Q: The target is an HPt domain-containing protein from Methylobacterium: MTGSFEAPLELASRQLAEAEQRQARQIHLIAGLVGSEEALVHSQQVLAEITRTLTLARAHRSLLLSLPEAE

The starting antibody Fv, numbered sequentially along each chain: VH: QVQLEQSGAEVKKPGSSVKVSCKASGPTLDNYVVSWVRQAPGQGLEWMGRINVNSGGTNYAQKFQGRVTFTADKSTATSYMELRSLKSEDTAVYYCARSGGDDPPPSLGVWGLGTTVTVSS VL: DIVMTQSPLSLPVIPGEPASISCRSSQSILVSDGLAFLDWYLQKPGQSPQLLIYLVSKRASGVPDRFSGSGSGTDFTLTISRVEAEDVGVYYCLQLYYPPPFTFGGGTKLEIK

This is the structural model for those sequences.
Amino acid sequence: MTGSFEAPLELASRQLAEAEQRQARQIHLIAGLVGSEEALVHSQQVLAEITRTLTLARAHRSLLLSLPEAE
Amino acid sequence: QVQLEQSGAEVKKPGSSVKVSCKASGPTLDNYVVSWVRQAPGQGLEWMGRINVNSGGTNYAQKFQGRVTFTADKSTATSYMELRSLKSEDTAVYYCARSGGDDPPPSLGVWGLGTTVTVSS
Amino acid sequence: DIVMTQSPLSLPVIPGEPASISCRSSQSILVSDGLAFLDWYLQKPGQSPQLLIYLVSKRASGVPDRFSGSGSGTDFTLTISRVEAEDVGVYYCLQLYYPPPFTFGGGTKLEIK
Repeated sequence: MTGSFEAPLELASRQLAEAEQRQARQIHLIAGLVGSEEALVHSQQVLAEITRTLTLARAHRSLLLSLPEAE
Repeated sequence: QVQLEQSGAEVKKPGSSVKVSCKASGPTLDNYVVSWVRQAPGQGLEWMGRINVNSGGTNYAQKFQGRVTFTADKSTATSYMELRSLKSEDTAVYYCARSGGDDPPPSLGVWGLGTTVTVSS
Repeated sequence: DIVMTQSPLSLPVIPGEPASISCRSSQSILVSDGLAFLDWYLQKPGQSPQLLIYLVSKRASGVPDRFSGSGSGTDFTLTISRVEAEDVGVYYCLQLYYPPPFTFGGGTKLEIK
């Protein structure tokens, strides 16, 4: 086992975790926009974009986990 | 852990008003949203609306628009629901609820014990 | 308003058996691919509601892993893999699709045979 082939998976895992944190923060932001329609519309658009990024990060990490082990 | 303490049971006449309080104990609730939910006897849960206790912004379900007012006092960590022009069909348990901290808003991870409001002549 | 329809209205179960509760929304509550604000709550007899599941499938703190949630779009399911006596009560789904109002389902009463 070498650490070099774990670096792509470690990076993908970190990117996934960062995307999850961004999504959680945006969900909290939107919940606090009570009575603020303009800010709500913008923030929901940002949430949709963050969620697409999260979906891609999950797919990428899943792909890396499915690849044969390198020697 | 945050706890929500609600004011005691009320018996009211039709046409009057009621004001239910919801005091948070534990960590500060700055920038938290408090929701109000009611339940008539033998019935399901009904979302009434919410208030951001920091900004004072509110959303009300259309059914209650014009009859209900939410307010908050940050200095006492207390929010209030006032329902006016009471009718017999307003007889219900009134709950306040908010996120529990780790569950994200707008989920309701922490609930008060409820305040029974009985409207009868 | 988004209408949430639960089925069944009443669900008698033998202890140790699985149970499923369905919640259907009158329109899609998908915020984007992979994200919906759909919660499940349990109200035990004489108690306040308690959060079980949020964001369709995430268990709230302290909720046993026999509870799971799934679904997307308009169709959502709460599953209890092995019902216990303490699970008795009324289950509600809640949609939290912006902008409010948020709406509960009508409830499903789970009871022991």

A: All structures and binding outcomes here come from prediction rather than measurement.

Q: Heavy-chain Gly57 grazes target Val34, and light-chain Leu35 rests against target Leu47. What happens to predicted affinity with heavy-chain G57Y and light-chain L35M?

A: It falls sharply, and no reliable pose emerges. Tyrosine may crowd Val34, or methionine may fit Leu47 poorly. The starting design remains the running best.

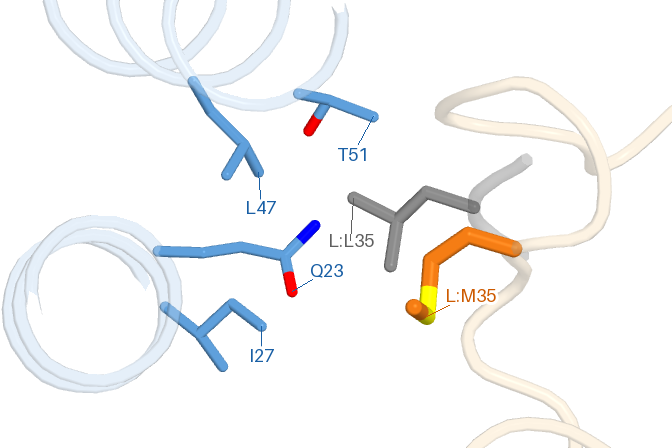
Light-chain L35M, overlaid on the earlier pose, near target Gln23, Ile27, Leu47 and Thr51, with the old side chain gray, the new orange and target residues blue. Only one of the repeated predictions is pictured each time, with dashes for its possible hydrogen bonds; the description keeps to bonds found in a majority of the models.

Q: Heavy-chain Asn59 contacts target Val34, while light-chain Asp33 skims target Thr51 and Thr55. Is the candidate with heavy-chain N59V and light-chain D33Y predicted to bind less well than the running best?

A: Yes, much less well, with no dependable pose. Both substitutions replace small polar groups with more hydrophobic ones, which these sites may not suit.

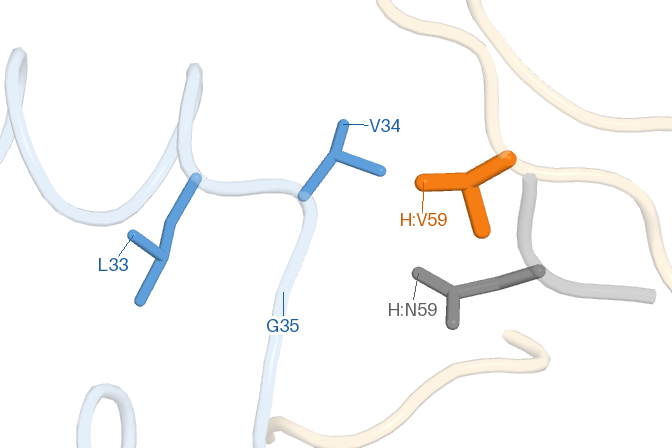
Heavy-chain N59V beside target Leu33, Val34 and Gly35.

Q: Heavy-chain Asn52 hydrogen-bonds to the target's Gly32 backbone and touches its Val34; heavy-chain Pro106 brushes target Ala31. Imagine heavy-chain N52R/P106W. How would affinity compare?

A: Far lower predicted affinity, and the placement is uncertain. Arginine is probably too long to reproduce that hydrogen bond, and tryptophan could distort CDR-H3.

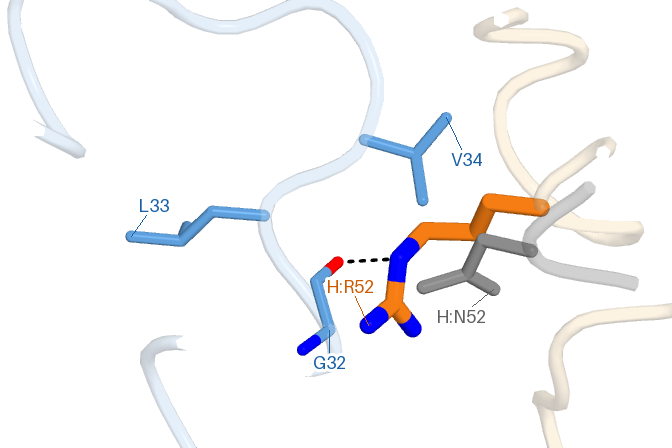
Heavy-chain N52R beside target Gly32, Leu33 and Val34.

Q: Light-chain Tyr98 lies against target Ile30 and Leu40. With light-chain Y98L, plus heavy-chain N59Y at the contact with target Val34, is predicted binding stronger or weaker?

A: Weaker, without a trustworthy pose. Leucine may cover less of that hydrophobic patch than the ring does, though the heavy-chain change could equally be responsible.

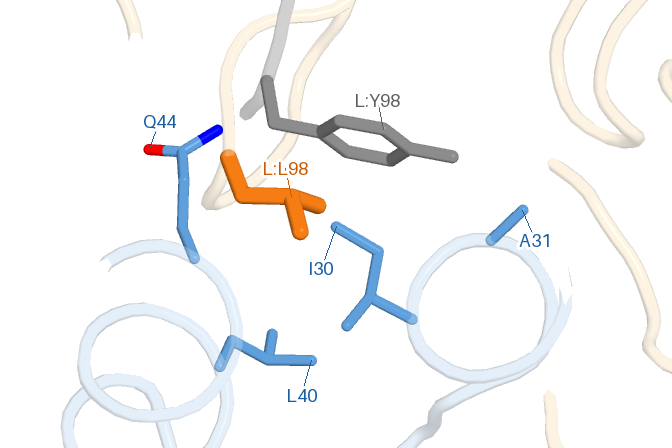
Light-chain Y98L near target Ile30, Ala31, Leu40 and Gln44.

Q: Heavy-chain Gly57 only just reaches target Val34, as light-chain Pro99 does target Leu40. Would the antibody bind better or worse after heavy-chain G57L and light-chain P99Q?

A: Much worse, the prediction says, with no settled pose. Leucine may be too bulky there, and losing proline may loosen CDR-L3.

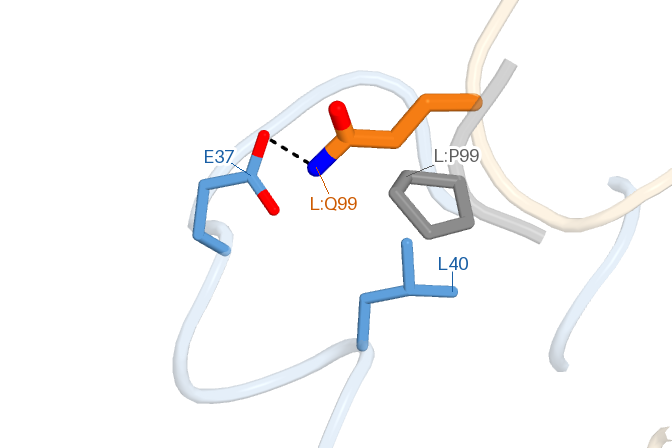
Light-chain P99Q near target Glu37 and Leu40.

Q: Heavy-chain Asn52 bonds to the target's Gly32 backbone, and light-chain Asp33 sits lightly by target Thr51 and Thr55. What do heavy-chain N52T and light-chain D33T do to predicted affinity?

A: It drops steeply, leaving the pose unresolved. With both a longer and a shorter replacement faring poorly, asparagine's reach may matter, although neither is tested alone.

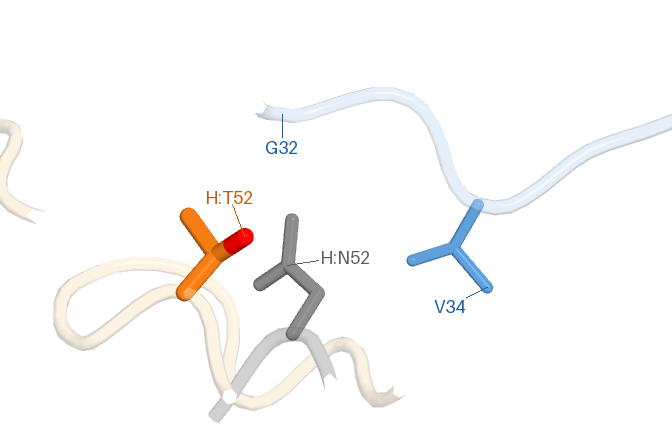
Heavy-chain N52T beside target Gly32 and Val34.

Q: Light-chain Ser32 sits against target Ala48 and Thr51, while light-chain Pro100 has no steady contact. Is light-chain S32G/P100L expected to bind less well than the running best?

A: No, far better, and it becomes the running best. Light-chain Gly32 only skims the helix, while light-chain Leu100 touches target Glu37 and hydrogen-bonds to it through the backbone. Heavy-chain Asn59 gains a bond to the target's Gly35 backbone, though heavy-chain Arg50 loses its bond to target Ala31. Glycine may let the helix settle closer, and replacing proline frees a backbone NH; either could help.

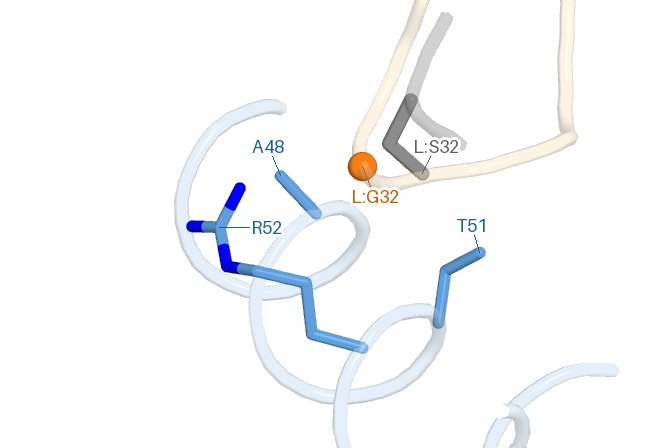
Light-chain S32G near target Ala48, Thr51 and Arg52.

Q: Light-chain Leu35 meets target Leu47, and light-chain Tyr98 now spans target Ile30, Leu40, Val41 and Gln44. How would a candidate differing only by light-chain L35W/Y98L compare?

A: Its predicted affinity is far lower. The tryptophan trades target Leu47 for Gln23 and Thr51. The new leucine keeps target Leu40 and Gln44 but loses Ile30 and Val41. Both changes give up hydrophobic contacts, a plausible cause.

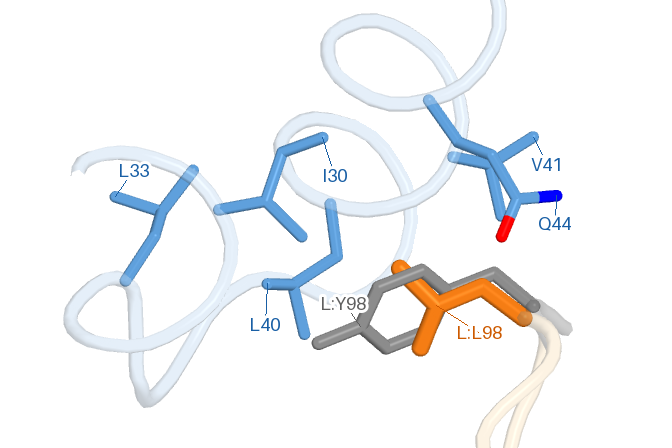
Light-chain Y98L among target Ile30, Leu33, Leu40, Val41 and Gln44.

Q: Light-chain Val31 nestles against target Gln44, Leu47 and Ala48, and light-chain Leu35 shares Leu47. Stronger or weaker with light-chain V31R/L35A?

A: Much weaker in the model, with no credible pose. Introducing a charge and shortening its neighbor probably strips Leu47 of its nonpolar cover.

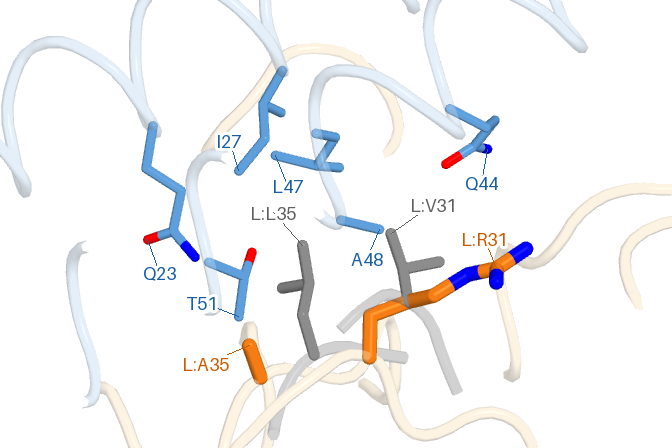
Light-chain V31R/L35A near target Gln23, Ile27, Gln44, Leu47, Ala48 and Thr51.

Q: Heavy-chain Asp30 has no steady contact; light-chain Leu100 touches and bonds to target Glu37. Better or worse after heavy-chain D30N and light-chain L100R?

A: Neither; predicted binding is similar, so the running best stands. Neither new residue holds a contact, and arginine forms no salt bridge with Glu37. Heavy-chain Arg50 regains its bond to target Ala31 as heavy-chain Asn59 loses its bond to target Gly35, perhaps an even trade.

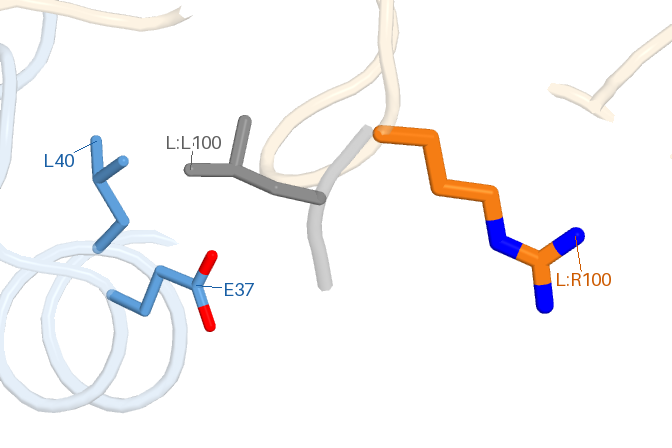
Light-chain L100R near target Glu37 and Leu40.

Q: Heavy-chain Gly57 grazes target Val34, and heavy-chain Pro105 brushes target Ile27 and Ala31. What happens to predicted affinity with heavy-chain G57A/P105G?

A: It rises, and both substitutions join the running best. Alanine now packs against Val34, while glycine keeps the proline's faint contacts. A methyl group may fill a gap too small for tyrosine or leucine, though added CDR-H3 flexibility could also contribute.

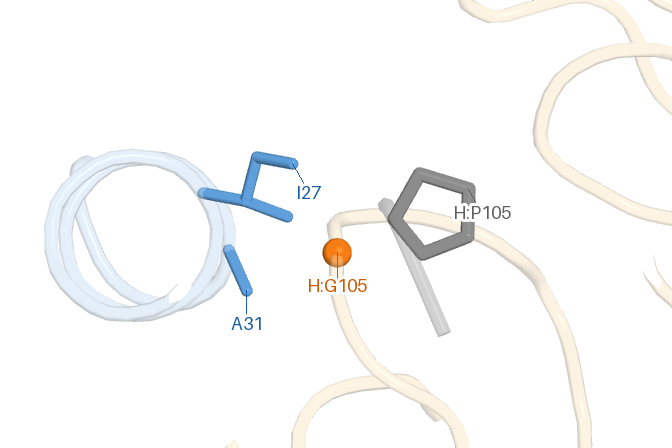
Heavy-chain P105G near target Ile27 and Ala31.

Q: Heavy-chain Arg50 now bonds to the target's Leu33 backbone and flanks its Val34. Light-chain Phe37 contacts target Ile27 and Leu47. Is the candidate with heavy-chain R50W and light-chain F37V predicted to bind less well?

A: Yes, far less well, and its pose is unreliable. Tryptophan probably cannot reproduce arginine's bond, and valine is likely too short to bridge those hydrophobic residues.

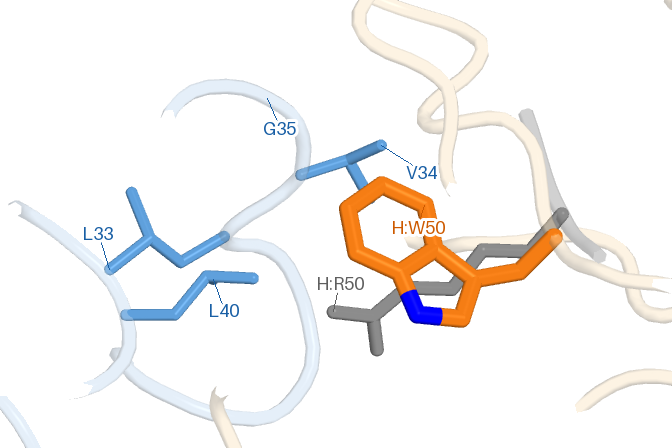
Heavy-chain R50W, overlaid on the earlier pose, near target Leu33, Val34, Gly35 and Leu40.

Q: Heavy-chain Asn59 touches target Val34 and bonds to the Gly35 backbone; light-chain Leu55 barely reaches target Ile27. Picture heavy-chain N59F with light-chain L55M. How would affinity compare?

A: Lower, as modelled. Methionine gains firmer contact with Ile27, but phenylalanine holds no steady contact, and light-chain Leu100 loses its bond to target Glu37. The missing hydrogen bonds may outweigh the added packing.

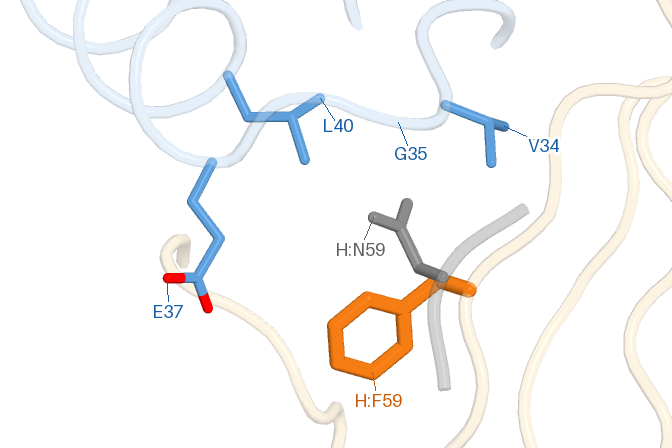
Heavy-chain N59F near target Val34, Gly35, Glu37 and Leu40.

Q: Light-chain Val31 contacts target Gln44, Leu47 and Ala48. Light-chain Leu100 bonds to target Glu37 and now touches Leu40. Stronger or weaker with light-chain V31I/L100P?

A: About equal in the prediction, so the running best is unchanged. Isoleucine keeps valine's partners, and proline keeps Leu40 without the Glu37 bond. That bond seems dispensable, though new ones, from light-chain Asp33 to target Thr55 and light-chain Tyr98 to target Ile30, may compensate.

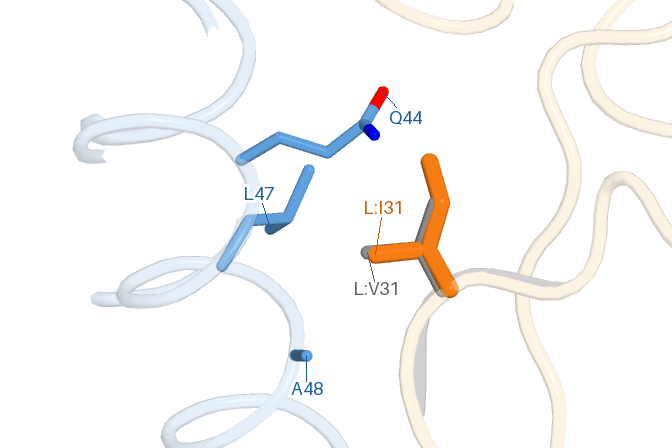
Light-chain V31I against target Gln44, Leu47 and Ala48.

Q: Light-chain Tyr97 leans on target Gln44, and light-chain Pro99 on target Glu37. Would binding be better or worse after light-chain Y97F/P99R?

A: Worse, by prediction. Phenylalanine engages target Ile30, Leu40 and Gln44, but arginine finds no steady partner, and light-chain Tyr98 loses its packing against target Leu40, Val41 and Gln44. CDR-L3 seems to rearrange, perhaps for lack of proline's rigidity.

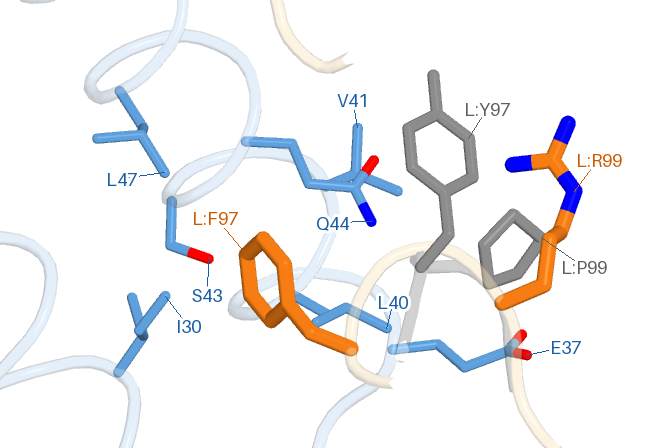
Light-chain Y97F/P99R near target Ile30, Glu37, Leu40, Val41, Ser43, Gln44 and Leu47.

Q: Heavy-chain Ser99 skims target Ala31, and light-chain Leu35 rests on target Leu47. What happens to predicted affinity with heavy-chain S99Y and light-chain L35Y?

A: It falls. The heavy-chain tyrosine makes no lasting contact. The light-chain one reaches target Gln23 and Thr51 and hydrogen-bonds to target Arg58, but leaves Leu47, as tryptophan does. Covering Leu47 may matter more than those additions.

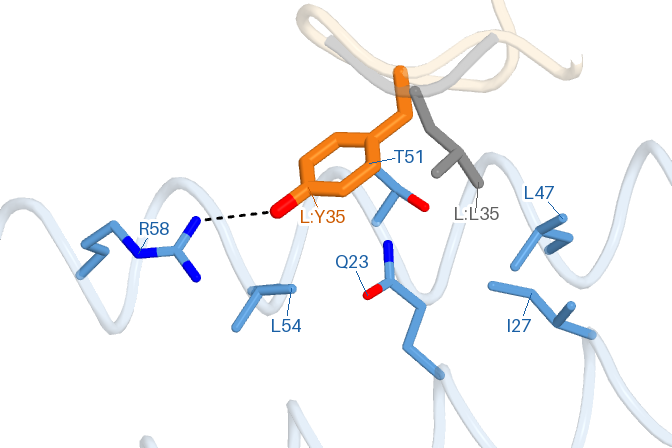
Light-chain L35Y among target Gln23, Ile27, Leu47, Thr51, Leu54 and Arg58.

Q: Heavy-chain Asn59 holds target Val34 and Gly35, while light-chain Tyr98 covers target Leu40, Val41 and Gln44. Is the candidate with heavy-chain N59G and light-chain Y98L expected to bind less well?

A: Yes, less well. Glycine loses the Gly35 bond and scarcely reaches Val34. Leucine keeps Leu40 and a backbone hydrogen bond with Gln44, but no longer packs against Val41 or Gln44. Both smaller residues probably leave the interface underfilled.

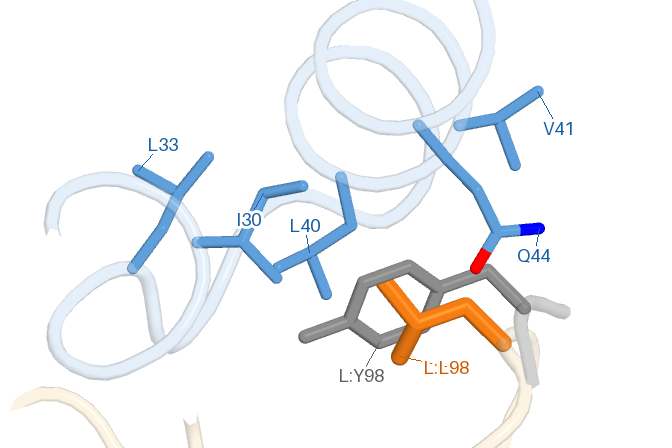
Light-chain Y98L among target Ile30, Leu33, Leu40, Val41 and Gln44.

Q: Which design is best overall?

A: The one carrying light-chain S32G/P100L and heavy-chain G57A/P105G. It is predicted to bind far better than the start, with a confidently modelled interface.

Its sequence: VH: QVQLEQSGAEVKKPGSSVKVSCKASGPTLDNYVVSWVRQAPGQGLEWMGRINVNSGATNYAQKFQGRVTFTADKSTATSYMELRSLKSEDTAVYYCARSGGDDPGPSLGVWGLGTTVTVSS VL: DIVMTQSPLSLPVIPGEPASISCRSSQSILVGDGLAFLDWYLQKPGQSPQLLIYLVSKRASGVPDRFSGSGSGTDFTLTISRVEAEDVGVYYCLQLYYPLPFTFGGGTKLEIK

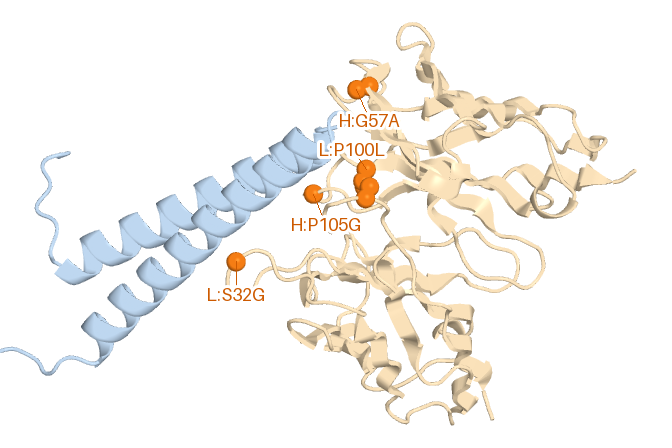
The final complex, with the target pale blue, the antibody pale orange and side chains that differ from the start as orange spheres.

Q: What does this target want from a binder?

A: The predictions favor gripping two features, with the caveat that paired substitutions leave each residue's role inferred.

At the target's loop around Val34, they favor heavy-chain Arg50, Asn52 and Asn59, which hydrogen-bond to the backbone of target Leu33, Gly32 and Gly35 respectively. Small nonpolar residues, heavy-chain Val33 and Ala57, complete the cradle around Val34.

On the target's helices, they favor hydrophobic cover: light-chain valine or isoleucine at 31, Leu35 and Phe37 around target Leu47, and light-chain Tyr98 across target Leu40, Val41 and Gln44. The best design also has glycine at light-chain 32 and heavy-chain 105, and keeps light-chain Asp33 and Pro99. Light-chain position 100 appears tolerant.

They disfavor bulk at heavy-chain 57, replacing the residues that bond to the loop's backbone, charge at light-chain 31, large rings at light-chain 35, and shrinking light-chain Phe37 or Tyr98.